The target is a DUF7700 domain-containing protein from a Poribacteria bacterium.

Target sequence: MANQKHDLVEYPIQDNVRLEAYWRDDAGGRGPAASLYVYDDEIMRFDCFGSDNGHCHFNLRQTRGRRWMYPEGSFQDHIQQSLFDLRTNLNFCLQTHQDERVQEVQIERESLEQAAQQVEAHLLVLADKLQHDIT

Starting antibody Fv, numbered sequentially along each chain: VH: EVQLVESGGGLVQPGGSLRLSCAASGFTFSKYDMVWVRQAPGKGLEWVAFINKDGDNKYYADTMKGRFTISRDNSKNTLYLQMNSLRAEDTAVYYCTRESYRNNAFDVWGQGTLVTVSS VL: DIQMTQSPSSLSASVGDRVTITCSASSSLPFLYWYQQKPGKSPKPWIYRGTYLDSGVPSRFSGSGSGTDFTLTISSLQPEDFATYYCQHAHTESDTFGQGTKVEIK

Predicted starting complex, target first:
Amino acid sequence: MANQKHDLVEYPIQDNVRLEAYWRDDAGGRGPAASLYVYDDEIMRFDCFGSDNGHCHFNLRQTRGRRWMYPEGSFQDHIQQSLFDLRTNLNFCLQTHQDERVQEVQIERESLEQAAQQVEAHLLVLADKLQHDIT
Amino acid sequence: EVQLVESGGGLVQPGGSLRLSCAASGFTFSKYDMVWVRQAPGKGLEWVAFINKDGDNKYYADTMKGRFTISRDNSKNTLYLQMNSLRAEDTAVYYCTRESYRNNAFDVWGQGTLVTVSS
Amino acid sequence: DIQMTQSPSSLSASVGDRVTITCSASSSLPFLYWYQQKPGKSPKPWIYRGTYLDSGVPSRFSGSGSGTDFTLTISSLQPEDFATYYCQHAHTESDTFGQGTKVEIK
């Protein structure tokens, strides 16, 4: 449990809001992943596991840990879908979150976009690494 | 063939109890979260209850809380719904359905079992 | 919870017509699910994640929308499309359905 995030990089967006990019290899799957945190609560997670196992989670605690599966694809396909979901579905996650502090957060668009580009770049490096150098 | 078959419906008086069963076959039951959905005659679909694959997380529609209990026995490939304190508005066809772990749709439904609550 | 309102509640159309069914949510949603139910039968999944057709669903069906307003479109209505269509979300602890839209062929 304690060692589920490999090659973790954090990308601050604003006070109490950050993205994380890493890779995982656990019971849920193996591949690049990213998380958005608001007030230290993981409100989005993207598991870019490739094949038929890529998926995301929105507001994990209140959606029962439900997986929103991506179509079958490469690590890169799932990374692309995840960045699209981050950009287009973040406000949904904030507005429907049961914690009123989260509901009131306004994300600075330029800061989000800069962090999203950095996350995408890191995840693509991890995807290449996982395809070539890691068994 | 992937199949869900409900049973245990019938006529019951208000305040009474029934236990519904859903027998699963043709798939690995213990890998799927399960759901009960009901449909009153001539009406739309209404979600009733959810249970995760391990049986340790359960959720209910507000109007069913305290009256209905969802459970499962993975060794018997069977889903249950215990319904207590039944009311006339509980009259419906009750479907069991599974949640696809690939796309979260309710992808397999039983034929339904009718519960009629009437004096 | 998030309430789902479908429009219209019923419609009649001729074979070959373009048919549009709408679903409005009380809060913004990223996507919906759609189900088809024929009289006397159990529902079938039809569209998942707002736009993906379930296996075997004809390409004349499509899903679209964002925010609070979502649509299911049949580009050229066929006799076998006579059914009731339900939208559904699963973004809270409840899995709420719309009240349904009945499609009848003239």

All structures and binding effects here are computed predictions; none come from measurements.

## Candidate 1

Q: The starting design has no reliable pose, so its contacts are unknown. Would skipping VH Glu99→Asn (CDR-H3) with VL Glu93→Asp (CDR-L3) mean missing a better binder?

A: No, predicted binding declines. One mutation removes a negative charge and the other shortens an acidic side chain, but the pose stays uncertain and neither can be singled out.

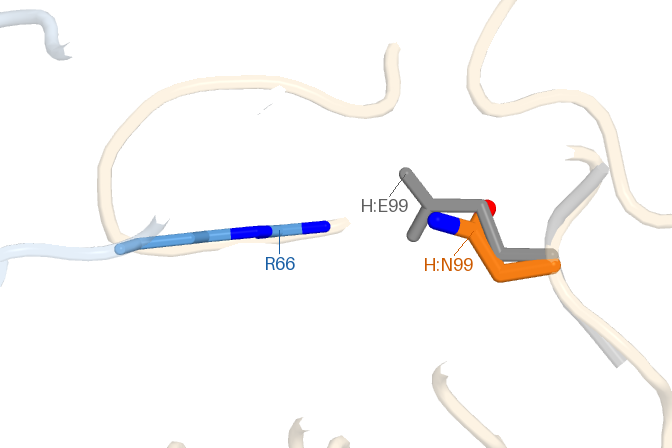
VH Glu99→Asn near target Arg66, with the old side chain gray, the new one orange and the target blue. Throughout, dashed lines are the polar contacts of just the one model drawn; the discussion ignores those that don't recur across predictions.

## Candidate 2

Q: Relative to the starting design, is VL Arg49→Tyr, in CDR-L2, a tighter or a looser binder?

A: Looser, in the prediction. An aromatic ring replaces a flexible, positive side chain, but no dependable pose shows why that hurts.

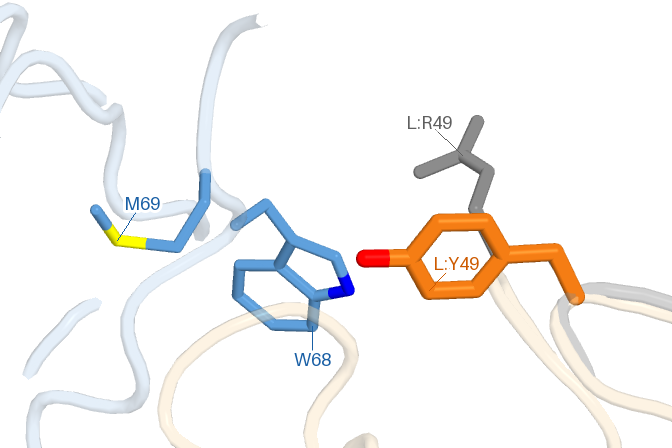
VL Arg49→Tyr near target Trp68 and Met69.

## Candidate 3

Q: VL Pro30→Ser (CDR-L1) with VL Tyr52→Leu (CDR-L2): good idea or bad idea for binding?

A: Neither, really. Predicted binding holds about steady and the pose remains unresolved, so the starting design stays.

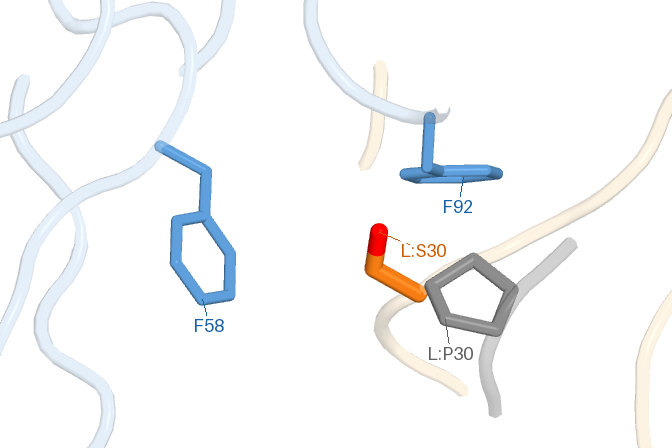
VL Pro30→Ser near target Phe58 and Phe92.

## Candidate 4

Q: Does VL Ala90→Val, in CDR-L3, leave binding better or worse?

A: Neither; modelled binding looks about equal. The larger, branched side chain brings no settled pose and is not kept.

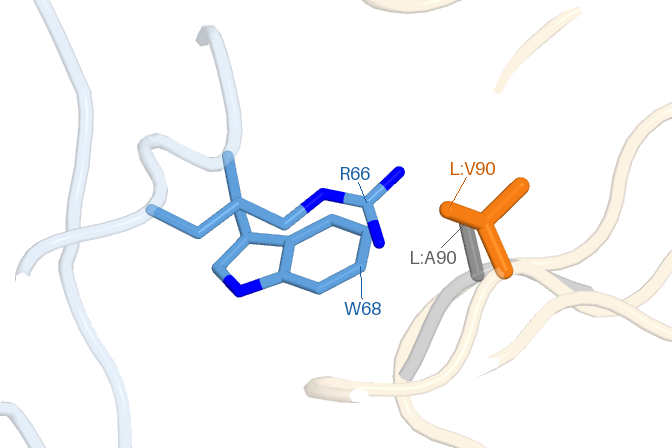
VL Ala90→Val near target Arg66 and Trp68.

## Candidate 5

Q: Is there any binding penalty from VL Phe31→Val, in CDR-L1?

A: Yes, a penalty is predicted. Valine offers less nonpolar surface than the ring, which may matter, though there are no trustworthy contacts to confirm it.

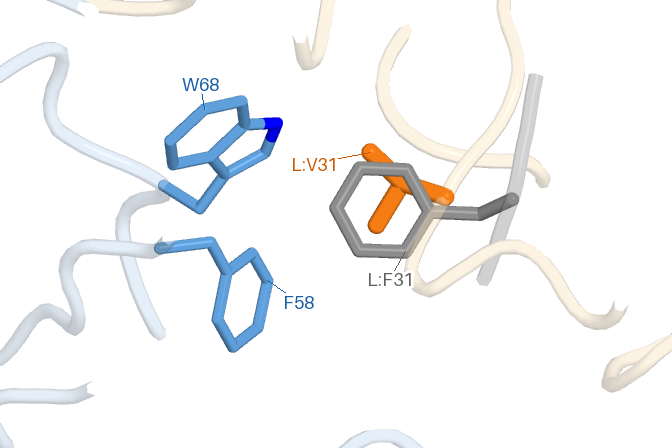
VL Phe31→Val near target Phe58 and Trp68.

## Candidate 6

Q: VH Tyr59, in CDR-H2, has no established contacts. Would dropping Tyr59→Arg from the panel mean missing a better binder?

A: Yes, keep it; it is predicted to bind better and becomes the best design so far. A credible pose appears, with VH Arg59 hydrogen-bonding to the backbone of target Gln62. Arginine's reach and hydrogen-bond donors probably help anchor the antibody.

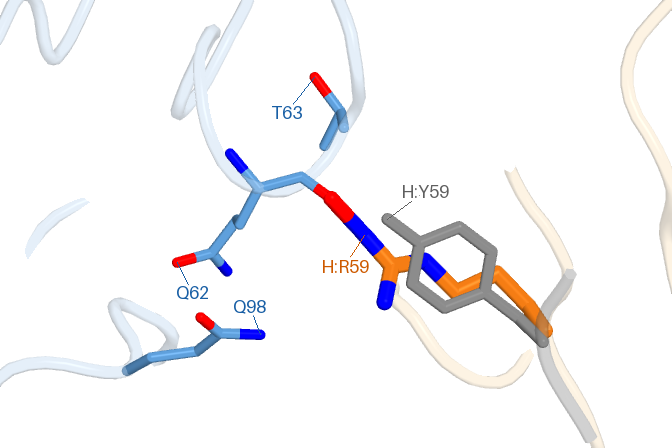
VH Tyr59→Arg near target Gln62, Thr63 and Gln98.

## Candidate 7

Q: VL His91, in CDR-L3, rests against target Phe92. Relative to the best design so far, does His91→Phe bind more tightly or more loosely?

A: More tightly, by prediction, and it is carried forward. VL Phe91 meets target Phe58 and Trp68 as well as Phe92, suggesting that this aromatic cluster prefers a nonpolar partner. Elsewhere, VL Tyr52 gains a hydrogen bond to target Gln81, while VL Glu93 loses one to target Gln62.

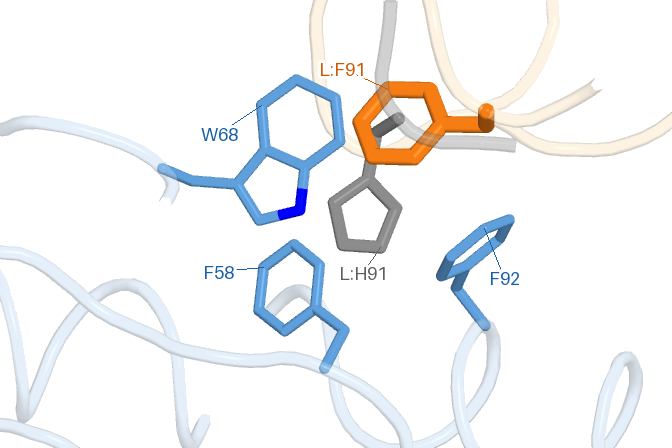
VL His91→Phe near target Phe58, Trp68 and Phe92.

## Candidate 8

Q: VH Tyr101 (CDR-H3) grazes target Met69, and VL Pro30 lies against target Phe58, Asn89 and Phe92. Is VH Tyr101→Asp with VL Pro30→Thr a good or a bad idea?

A: A good idea: predicted affinity rises, and both are kept. VH Asp101 still only grazes target Met69, and VL Thr30 just brushes target Asn89. However, the pose shifts: VH Asp56 forms a salt bridge with target Arg64, and VH Phe50 meets target Arg66, while some other contacts lapse. The repositioning may explain the gain, but neither mutation can claim it alone.

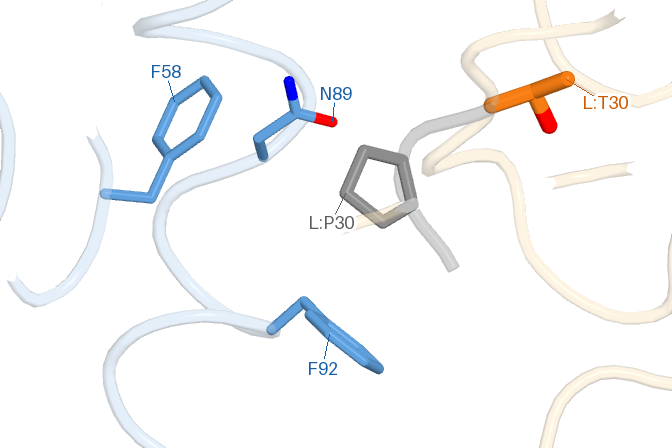
VL Pro30→Thr near target Phe58, Asn89 and Phe92.

## Candidate 9

Q: VH Asn104 (CDR-H3) hydrogen-bonds to the backbone of target Arg67 and Met69 and touches Trp68. VL Phe31 sits against target Phe58 and Trp68. Does VH Asn104→Val with VL Phe31→His leave binding better or worse?

A: Far worse in the model, with no reliable pose left. Valine's side chain cannot hydrogen-bond, and histidine brings polarity to an aromatic patch; either or both could be responsible.

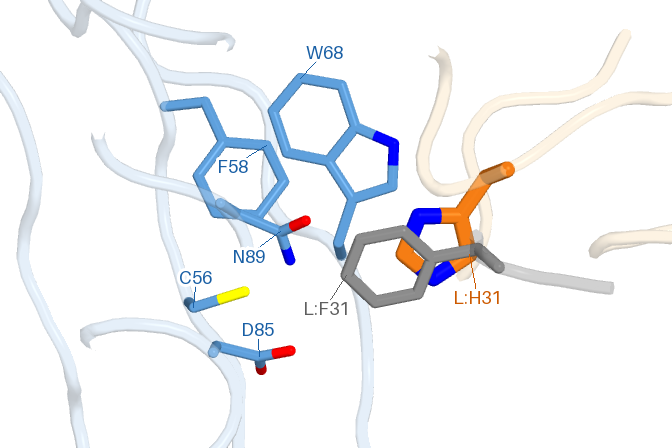
VL Phe31→His near target Cys56, Phe58 and Trp68.

## Candidate 10

Q: VL Leu29 (CDR-L1) lightly touches target Thr88, and VL Gly50 (CDR-L2) makes no consistent contact. Is there any penalty from Leu29→Ile with Gly50→Ala?

A: None; a bonus is predicted, and both are retained. VL Ile29 skims target Phe84 and Thr88, VL Ala50 still has no lasting contact, and VL Arg49 loses a hydrogen bond to target Gln81. These contacts do not explain the improvement.

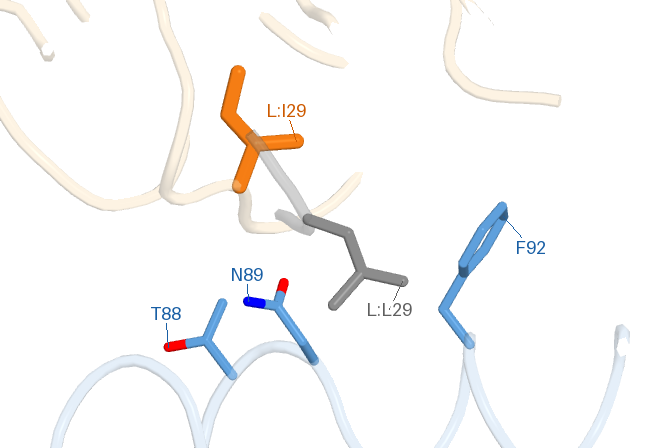
VL Leu29→Ile near target Thr88, Asn89 and Phe92.

## Candidate 11

Q: VH Asn104 holds the target backbone at Arg67 and Met69 and leans on Trp68. Would leaving out Asn104→Ser mean missing a better binder?

A: No, drop it; predicted binding falls sharply and the pose becomes uncertain. Serine is polar, but its shorter side chain probably cannot reproduce the amide's two backbone links.

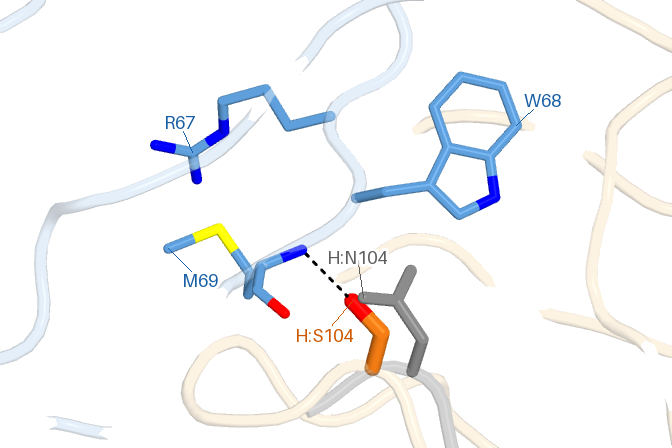
VH Asn104→Ser near target Arg67, Trp68 and Met69.

## Candidate 12

Q: VL Phe91 now contacts target Phe58, Asn89, Phe92 and Cys93. Is the Phe91→Leu variant tighter or looser than the best design so far?

A: Tighter, as computed, so it takes over. VL Leu91 nestles against target Phe58, Trp68, Asn89 and Phe92. VL Phe31, Thr92 and Ser94 gain contacts with target Cys56, Thr63 and Phe92 respectively, although VL Thr92 loses a backbone hydrogen bond to target Arg66. Leucine stays nonpolar, and its smaller size may let neighboring residues settle closer.

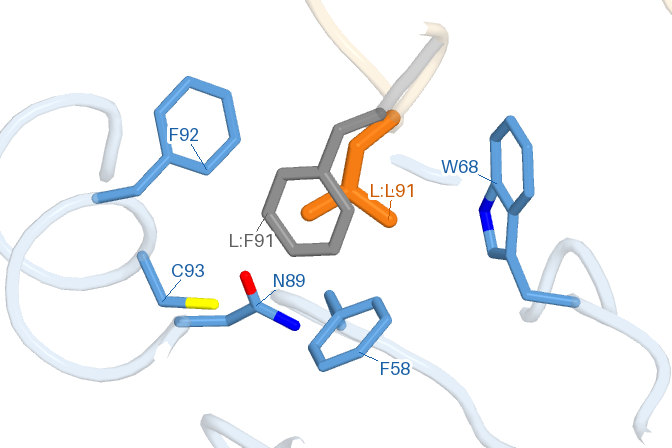
VL Phe91→Leu near target Phe58, Trp68, Asn89 and Phe92.

## Candidate 13

Q: VL Thr30 now lies along target Phe84, Asp85 and Thr88, hydrogen-bonding to Asp85 and Asn89. Is Thr30→Pro a good or a bad idea?

A: A bad idea; predicted binding drops, and threonine stays. Proline returns to target Phe58, Asn89 and Phe92 but makes neither hydrogen bond, a likely cost in this pose. VL Tyr48 and Arg49 also lose contact with target Pro71.

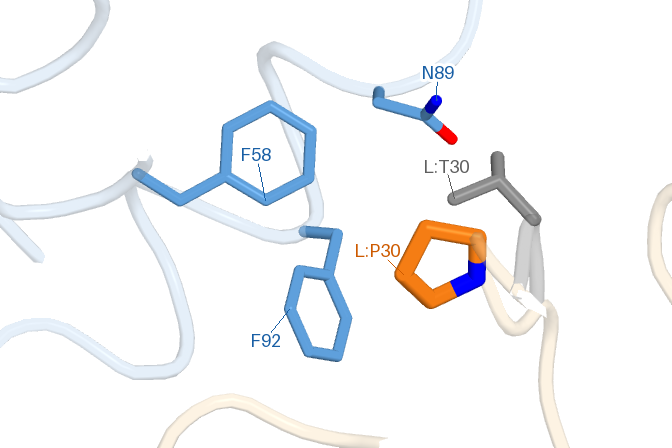
VL Thr30→Pro near target Phe58, Asn89 and Phe92.

## Candidate 14

Q: VH Asn104 still engages target Arg67, Trp68 and Met69. Does Asn104→Gly leave binding better or worse?

A: Much worse, according to the prediction, and no dependable pose remains. Glycine has no side chain to bond with the target backbone. Together with the serine result, this suggests that the amide is a key anchor.

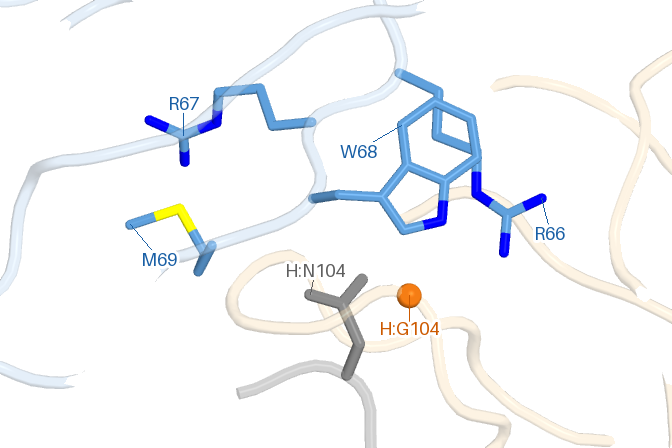
VH Asn104→Gly near target Arg66, Arg67, Trp68 and Met69.

## Candidate 15

Q: VL Leu91 sits among target Phe58, Trp68, Asn89 and Phe92. Is there any penalty from Leu91→Asn?

A: Yes, a large predicted penalty. Of those partners, VL Asn91 keeps only target Phe92, and VL Thr30 loses its hold on target Asp85 and Thr88. A backbone hydrogen bond from VL Asn91 and a salt bridge from VL Asp95, both to target Arg66, do not compensate. Asparagine is close to leucine in size, so its polarity is the likely problem.

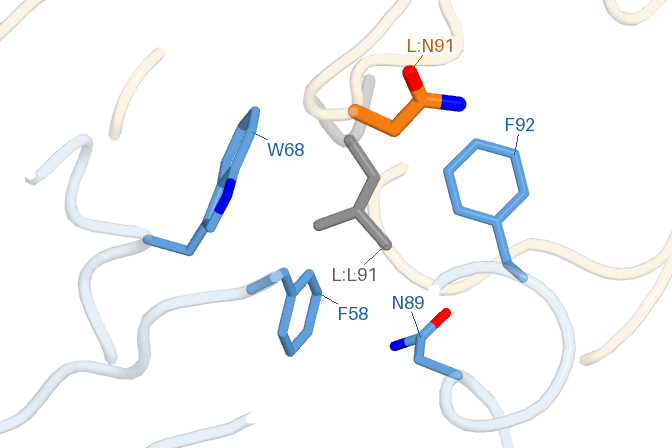
VL Leu91→Asn near target Phe58, Trp68, Asn89 and Phe92.

## The best design

Candidate 12 is the best overall, with a confidently modelled interface and far better predicted binding than the start. It carries VH Tyr59→Arg and Tyr101→Asp, plus VL Leu29→Ile, Pro30→Thr, Gly50→Ala and His91→Leu.

Final sequence: VH: EVQLVESGGGLVQPGGSLRLSCAASGFTFSKYDMVWVRQAPGKGLEWVAFINKDGDNKRYADTMKGRFTISRDNSKNTLYLQMNSLRAEDTAVYYCTRESDRNNAFDVWGQGTLVTVSS VL: DIQMTQSPSSLSASVGDRVTITCSASSSITFLYWYQQKPGKSPKPWIYRATYLDSGVPSRFSGSGSGTDFTLTISSLQPEDFATYYCQHALTESDTFGQGTKVEIK

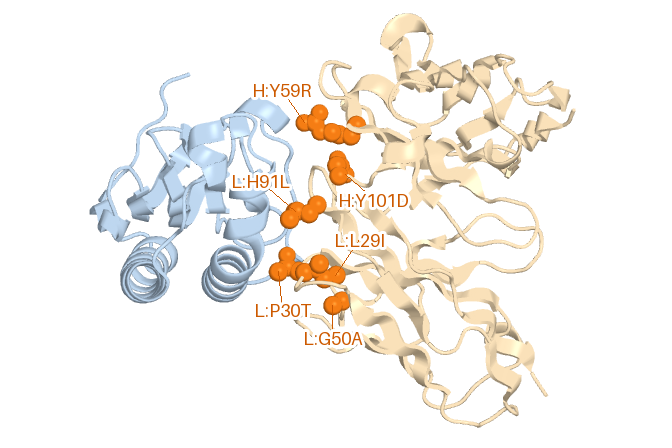
The final complex, with the target pale blue, the binder pale orange and side chains that differ from the start as orange spheres.

## What this target wants

The predictions favor nonpolar side chains against the target's aromatic cluster of Phe58, Trp68 and Phe92. At VL 91, leucine does best, followed by phenylalanine, while polar histidine and asparagine fare worse. Nearby, VL 31 does better with phenylalanine than valine.

They also favor well-placed hydrogen bonds: asparagine at VH 104 for the target backbone at Arg67 and Met69, arginine at VH 59 for the backbone at Gln62, and threonine at VL 30 for target Asp85 and Asn89.

Complementary charges complete the modelled interface. VH Asp56 pairs with target Arg64, VH Glu99 with target Arg66, and VL Arg49 with target Asp85. The last two pairs may explain the setbacks in candidates 1 and 2, though those poses were uncertain.

The predictions argue against neutralizing these charges or restoring proline at VL 30, and most strongly against replacing VH Asn104 or putting asparagine at VL 91.